The target was a VOC domain-containing protein.

Target sequence: MINGISIHSIYVLDQDVALDFYVGKLGFVVTTDVDMGFMRWLTIATPGQPDREILLSLPGPPAISEDAAARVRELVTIGALGATILSTDDCRATYADLAAKGVEFTQEPEDQPYGIDCAFRDPFGNHIRMTQRTDEREVSDEDIARWAPDDSEGSDT

Starting binder sequence: SNGPPLTEKEWKEKLRELMEQFANGEIDFYGMIFGIADVAKRNPGDAKKLSEELEELMEEFKDRL

All structures and changes in binding were predicted by a computational model, not measured.

The first mutant changed K to S at position 41, in the binder's second helix, where lysine formed a salt bridge with target E53. The edit neither helped nor hurt predicted binding, and the starting design remained the running best. S41 made no stable contact, and the binder shifted, gaining packing against target F38, W41 and A63 while binder I36 left target V34. The salt bridge was probably dispensable, or its loss was offset by the new packing.

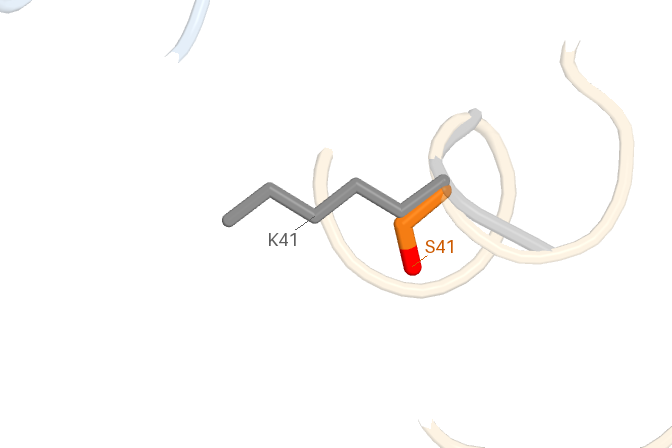
K to S at position 41, with the old binder overlaid on the new pose, the old side chain gray and the new one orange; target residues, blue in close-ups, were too distant to draw. The close-ups each come from a single predicted structure, whose polar contacts are dashed; the description keeps to bonds found in a majority of the models.

The next edit was M to Y at position 58, in the third helix, where methionine rested against target F38. Once it was made, the modelled interaction was strengthened, and this mutant became the running best. Y58 touched both F38 and P62 of the target. The binder repositioned, bringing its F22, F29 and Y30 against target P62, A63 and W41, respectively, and giving up some earlier contacts, including the salt bridge. The aromatic ring probably helped by spanning two target loops.

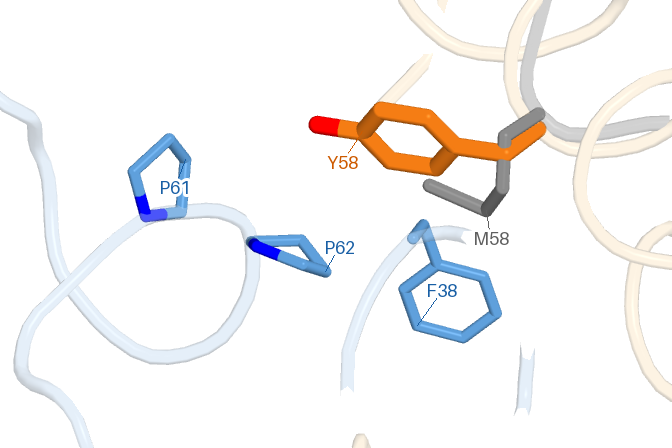
M to Y at position 58 beside target F38, P61 and P62, with the old binder overlaid on the new pose.

In the same helix, L to V at position 54 replaced a leucine lying against target M36 and F38. Predicted binding deteriorated, and leucine was retained. V54 contacted target V34 and M36 but not F38, and in the shifted pose binder F22 and F29 lost their contacts with target P62 and A63. The shorter, β-branched side chain apparently could not fill the space next to F38.

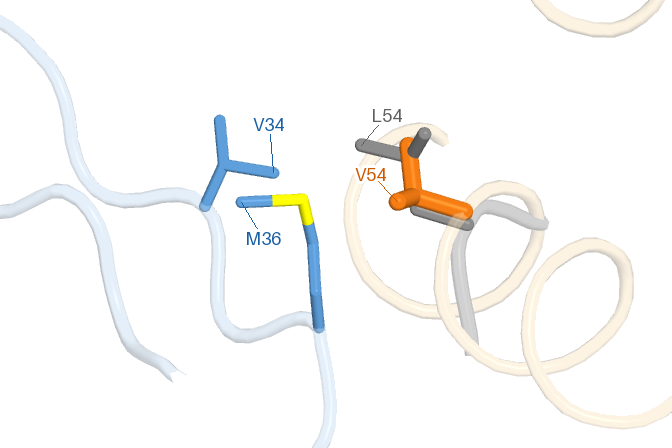
L to V at position 54 beside target V34 and M36, with the old binder overlaid on the new pose.

Another mutant carried Y to L at position 58, replacing the ring that touched target F38 and P62. Following this edit, the complex showed severely impaired binding in the model, so tyrosine stayed. No reliable pose emerged from which to read new contacts. Leucine, shorter than either methionine or tyrosine, may have lacked the reach needed here.

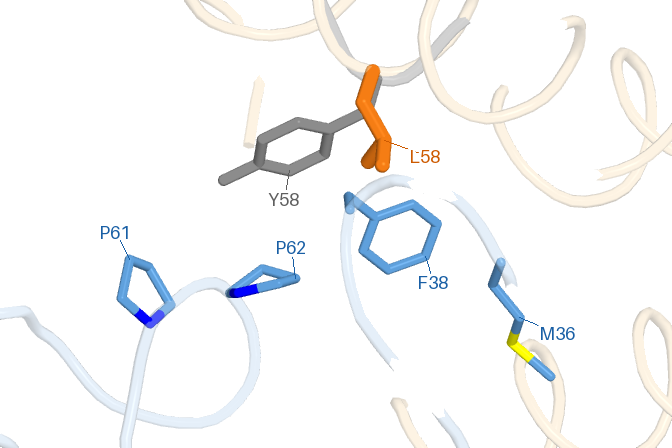
Y to L at position 58, with the mutant overlaid on the earlier pose beside target M36, F38, P61 and P62.

In the second helix, I to V at position 36 trimmed a side chain that contacted target M36. This was predicted to reduce affinity greatly and was not kept. V36 touched target V34 instead, and the binder moved, gaining some contacts but losing those of its F22, F29 and Y30 with target P62, A63 and W41. Isoleucine's extra carbon may have helped seat the helix so that these aromatic residues could engage.

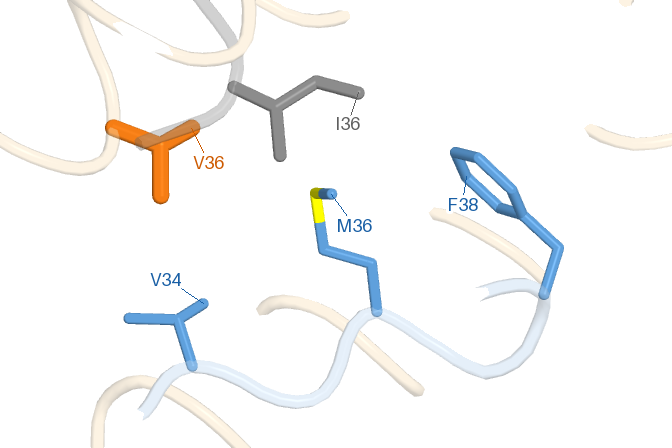
I to V at position 36, with target V34, M36 and F38.

Binding was next evaluated for L to F at position 54, again replacing the leucine against target M36 and F38. The edit badly hurt predicted binding, and the running best was unchanged. The mutant could not be placed on the target with confidence. A rigid ring may have been too bulky for the site, although there were no contacts to confirm this.

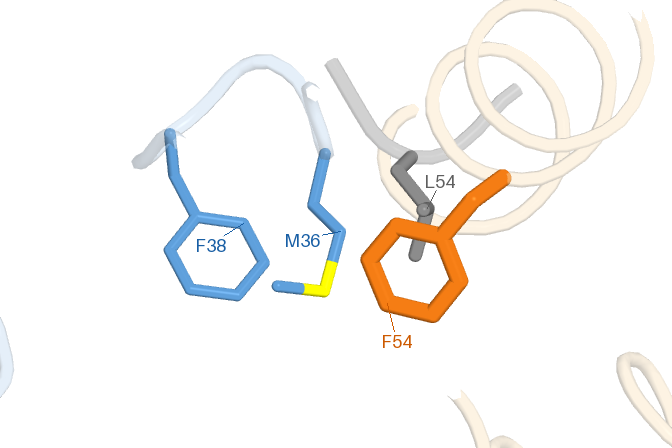
L to F at position 54, with target M36 and F38.

The edit L to I at position 54 kept the size of the side chain facing target M36 and F38 but moved its branch point. The modelled interaction was greatly undermined, and leucine again stayed. I54 touched only M36, while binder F22, M32 and I33 lost contact with target P62, F38 and M39, respectively. Together with the valine result, this suggested that branching next to the backbone fitted poorly, even at equal volume.

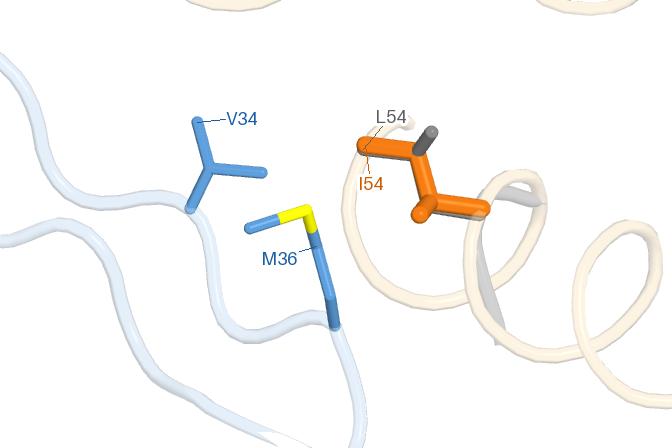
L to I at position 54 beside target V34 and M36, with the old binder overlaid on the new pose.

The following mutant changed S to H at position 51. This third-helix serine lay against target D35 and hydrogen-bonded to both D35 and the backbone of target G37. Predicted binding deteriorated, and the edit was dropped. H51 kept the D35 contacts and added a bond to that residue's backbone, but lost the bond to G37. Binder L54 and E55 also lost their contacts with target F38, suggesting that the larger side chain disturbed the helix's fit along this loop.

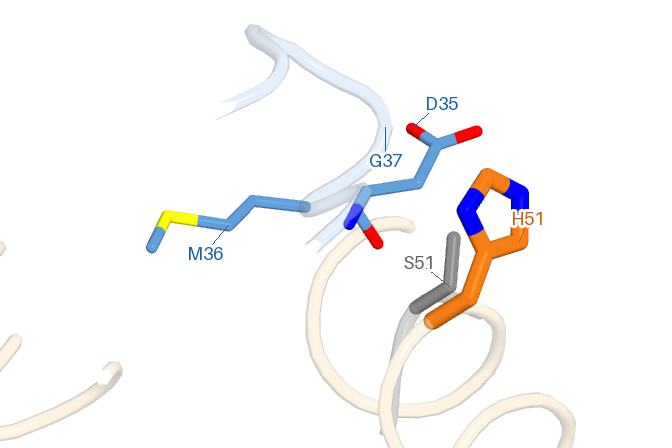
S to H at position 51, with target D35, M36 and G37.

In the second helix, A to Y at position 37 replaced an alanine that only grazed target M36. Following the edit, the complex showed improved predicted binding, and Y37 joined Y58 in the running best. The tyrosine lay against T32 and V34 on a target strand. Binder I36 gained contact with target F38 and binder L65 with target P62, while binder F29 and A40 drew back from target M39 and V34. The ring probably covered strand surface that a methyl group could not reach.

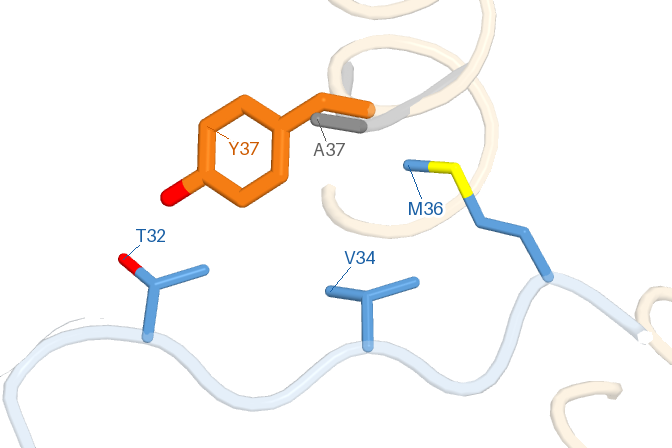
A to Y at position 37, with target T32, V34 and M36.

The edit E to K at position 55 reversed the charge of a third-helix residue resting on target G37. It was computed to be strongly affinity-reducing, and glutamate was retained. K55 still touched G37, and the only contact lost was the hydrogen bond from binder S51 to the G37 backbone. Charge may have mattered, but the contacts did not explain so large an effect.

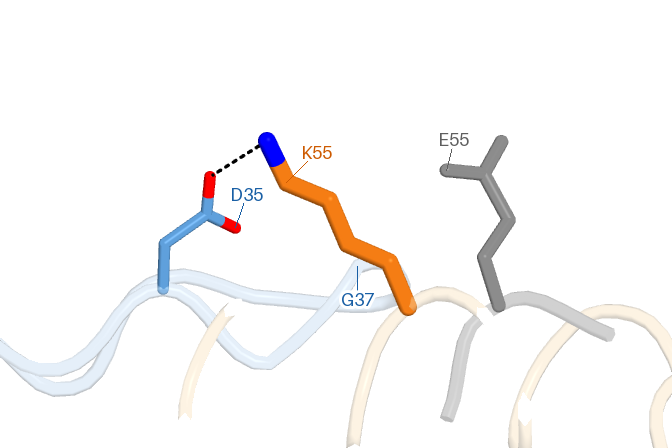
E to K at position 55, with target D35 and G37.

Next, S to Y at position 51 replaced the serine that hydrogen-bonded to target D35 and the G37 backbone. This hurt predicted binding and was not carried forward. Y51 leaned against both target residues but bonded to neither. As with histidine, a ring seemed a poor substitute for a small hydroxyl group close to the target backbone.

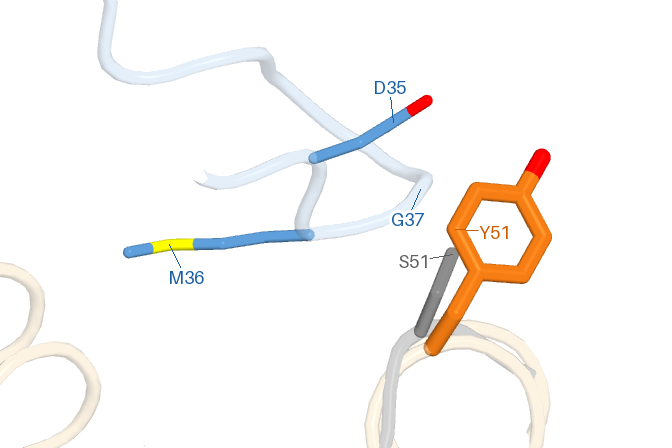
S to Y at position 51, with target D35, M36 and G37.

A further mutant changed I to S at position 36, where isoleucine now contacted both M36 and F38 of the target. Once the edit was made, the modelled interaction was undermined, so isoleucine stayed. S36 only brushed M36, although binder Y37 picked up a contact there. Both smaller replacements had thus fared worse, consistent with a need for nonpolar bulk. They were made in different backgrounds, and it was unclear why valine cost more.

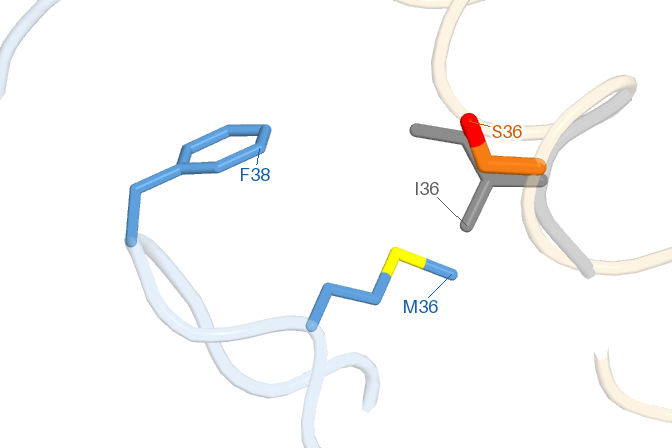
I to S at position 36, with target M36 and F38.

One helical turn along, A to F at position 40 replaced an alanine in marginal contact with target V34. Predicted binding improved, and the mutant became the running best, now carrying Y37, F40 and Y58. F40 packed against target V34 and M36, and the hydrogen bond from binder S51 to target D35 switched to that residue's backbone. Fuller burial of the two hydrophobic target side chains was the likely source of the gain.

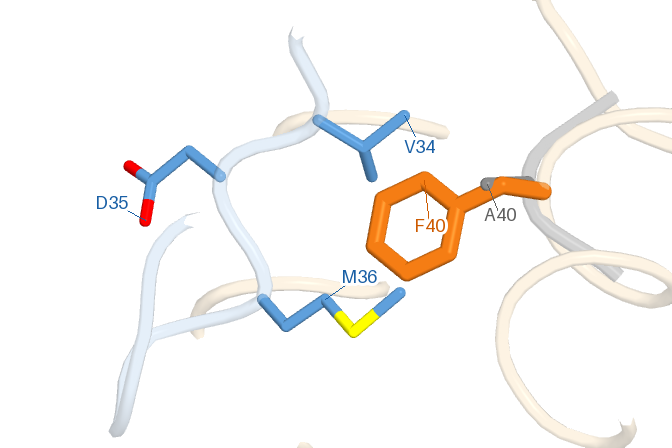
A to F at position 40, with target V34, D35 and M36.

In the first helix, M to F at position 19 replaced a methionine that scarcely reached target F38. Following the edit, the complex showed essentially unchanged binding in the model, and methionine was kept. F19 did pack against F38, with no other contacts altered. Several binder residues already surrounded that ring, perhaps leaving little surface to bury.

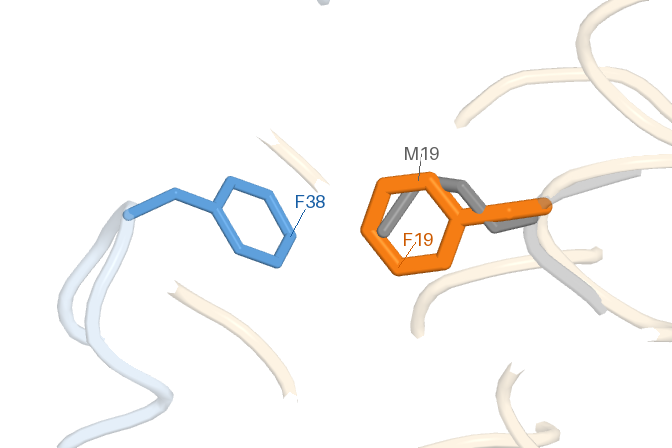
M to F at position 19, with target F38.

The edit F to Y at position 40 added a hydroxyl to the ring covering target V34 and M36. It was predicted to be roughly affinity-neutral, and the running best kept phenylalanine. Y40 preserved the packing and hydrogen-bonded to the backbone of target D35, while binder S51 lost its packing on D35 and its bond to target G37. These changes may have cancelled out, with the ring providing the main benefit in either case.

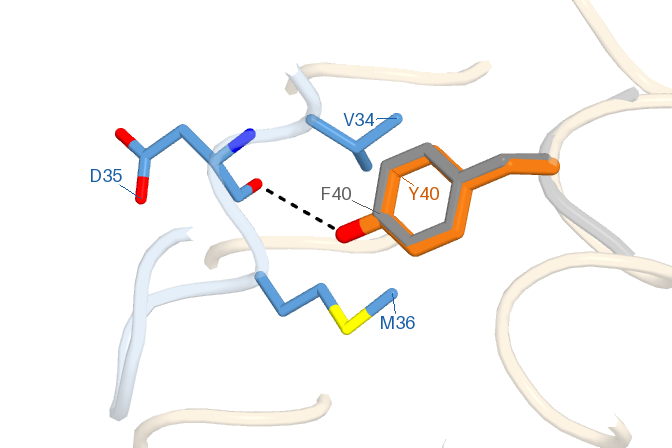
F to Y at position 40, with target V34, D35 and M36.

Binding was also evaluated for L to M at position 54, where leucine still contacted target M36 and F38. The edit neither helped nor hurt predicted binding, so leucine remained. M54 touched only F38, and binder S51 lost its packing against target D35. Of the replacements here, only methionine was seen to keep the F38 contact, probably because it was long, flexible and unbranched near the backbone.

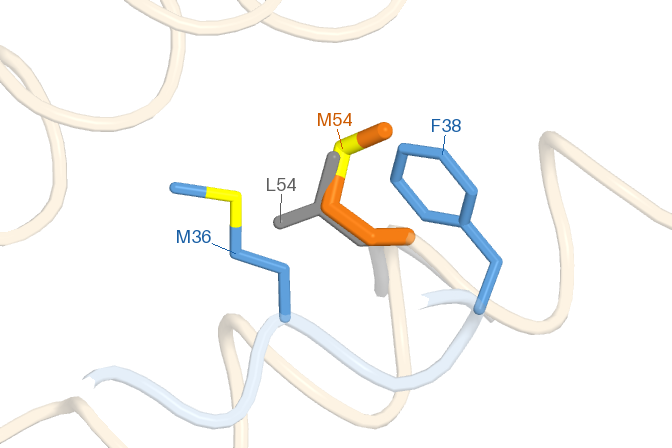
L to M at position 54, with target M36 and F38.

The edit F to S at position 40 exchanged the ring on target V34 and M36 for a small polar group. The modelled interaction was weakened, and the edit was not kept. S40 made only glancing contact with V34, and the bond from binder S51 to target D35 reverted to its earlier form. The resemblance to alanine supported the inference that this position contributed through the packing of a large ring.

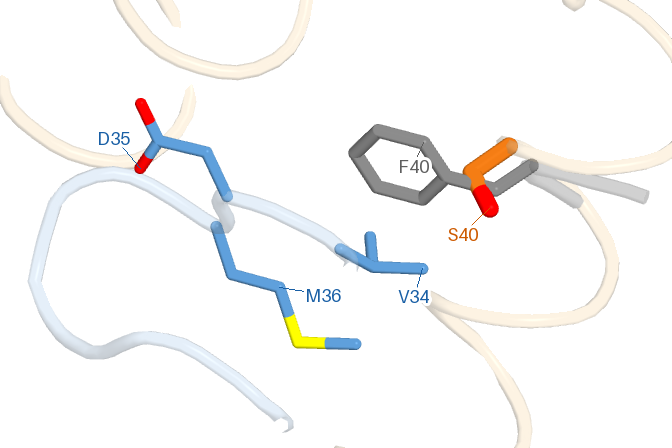
F to S at position 40, with target V34, D35 and M36.

The best design overall combined A to Y at position 37, A to F at position 40 and M to Y at position 58. Its predicted binding was far better than that of the starting design, and its interface was modelled with confidence.

Final binder sequence: SNGPPLTEKEWKEKLRELMEQFANGEIDFYGMIFGIYDVFKRNPGDAKKLSEELEELYEEFKDRL

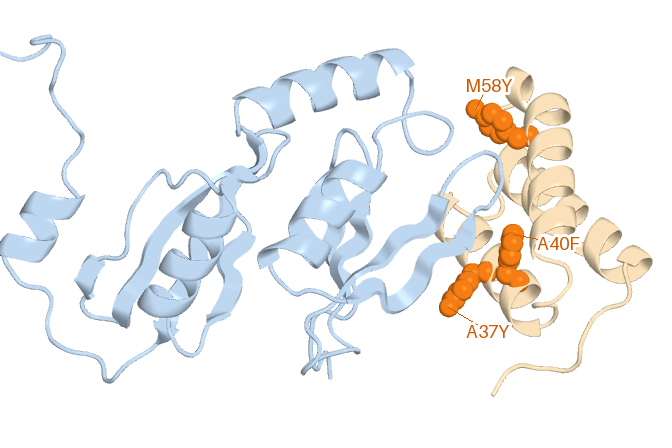
The final complex, with the target pale blue, the binder pale orange and the edited side chains Y37, F40 and Y58 as orange spheres.

Taken together, the predictions favored broad hydrophobic coverage of target V34, M36, F38 and W41, extending to the loop at P62 and A63. On the binder, they favored aromatic side chains at position 37 over target T32 and V34, at 40 over V34 and M36, and at 58 between F38 and P62. Binder position 36 did best with isoleucine, and position 54 with leucine or methionine. Serine at 51 and glutamate at 55 were preferred along the target's D35 to F38 stretch, where both hydrogen-bonded to the backbone. Binder I33, which touched target M36, F38, M39 and W41, completed the interface with binder F22, F29, Y30, M32, F34 and L65, although none of these was varied.

The predictions disfavored smaller side chains at binder positions 36 and 40, leucine at 58, β-branched residues or phenylalanine at 54, bulky rings at 51 and lysine at 55. They were largely indifferent to the starting salt bridge at 41, a ring at 19 and an added hydroxyl on the ring at 40.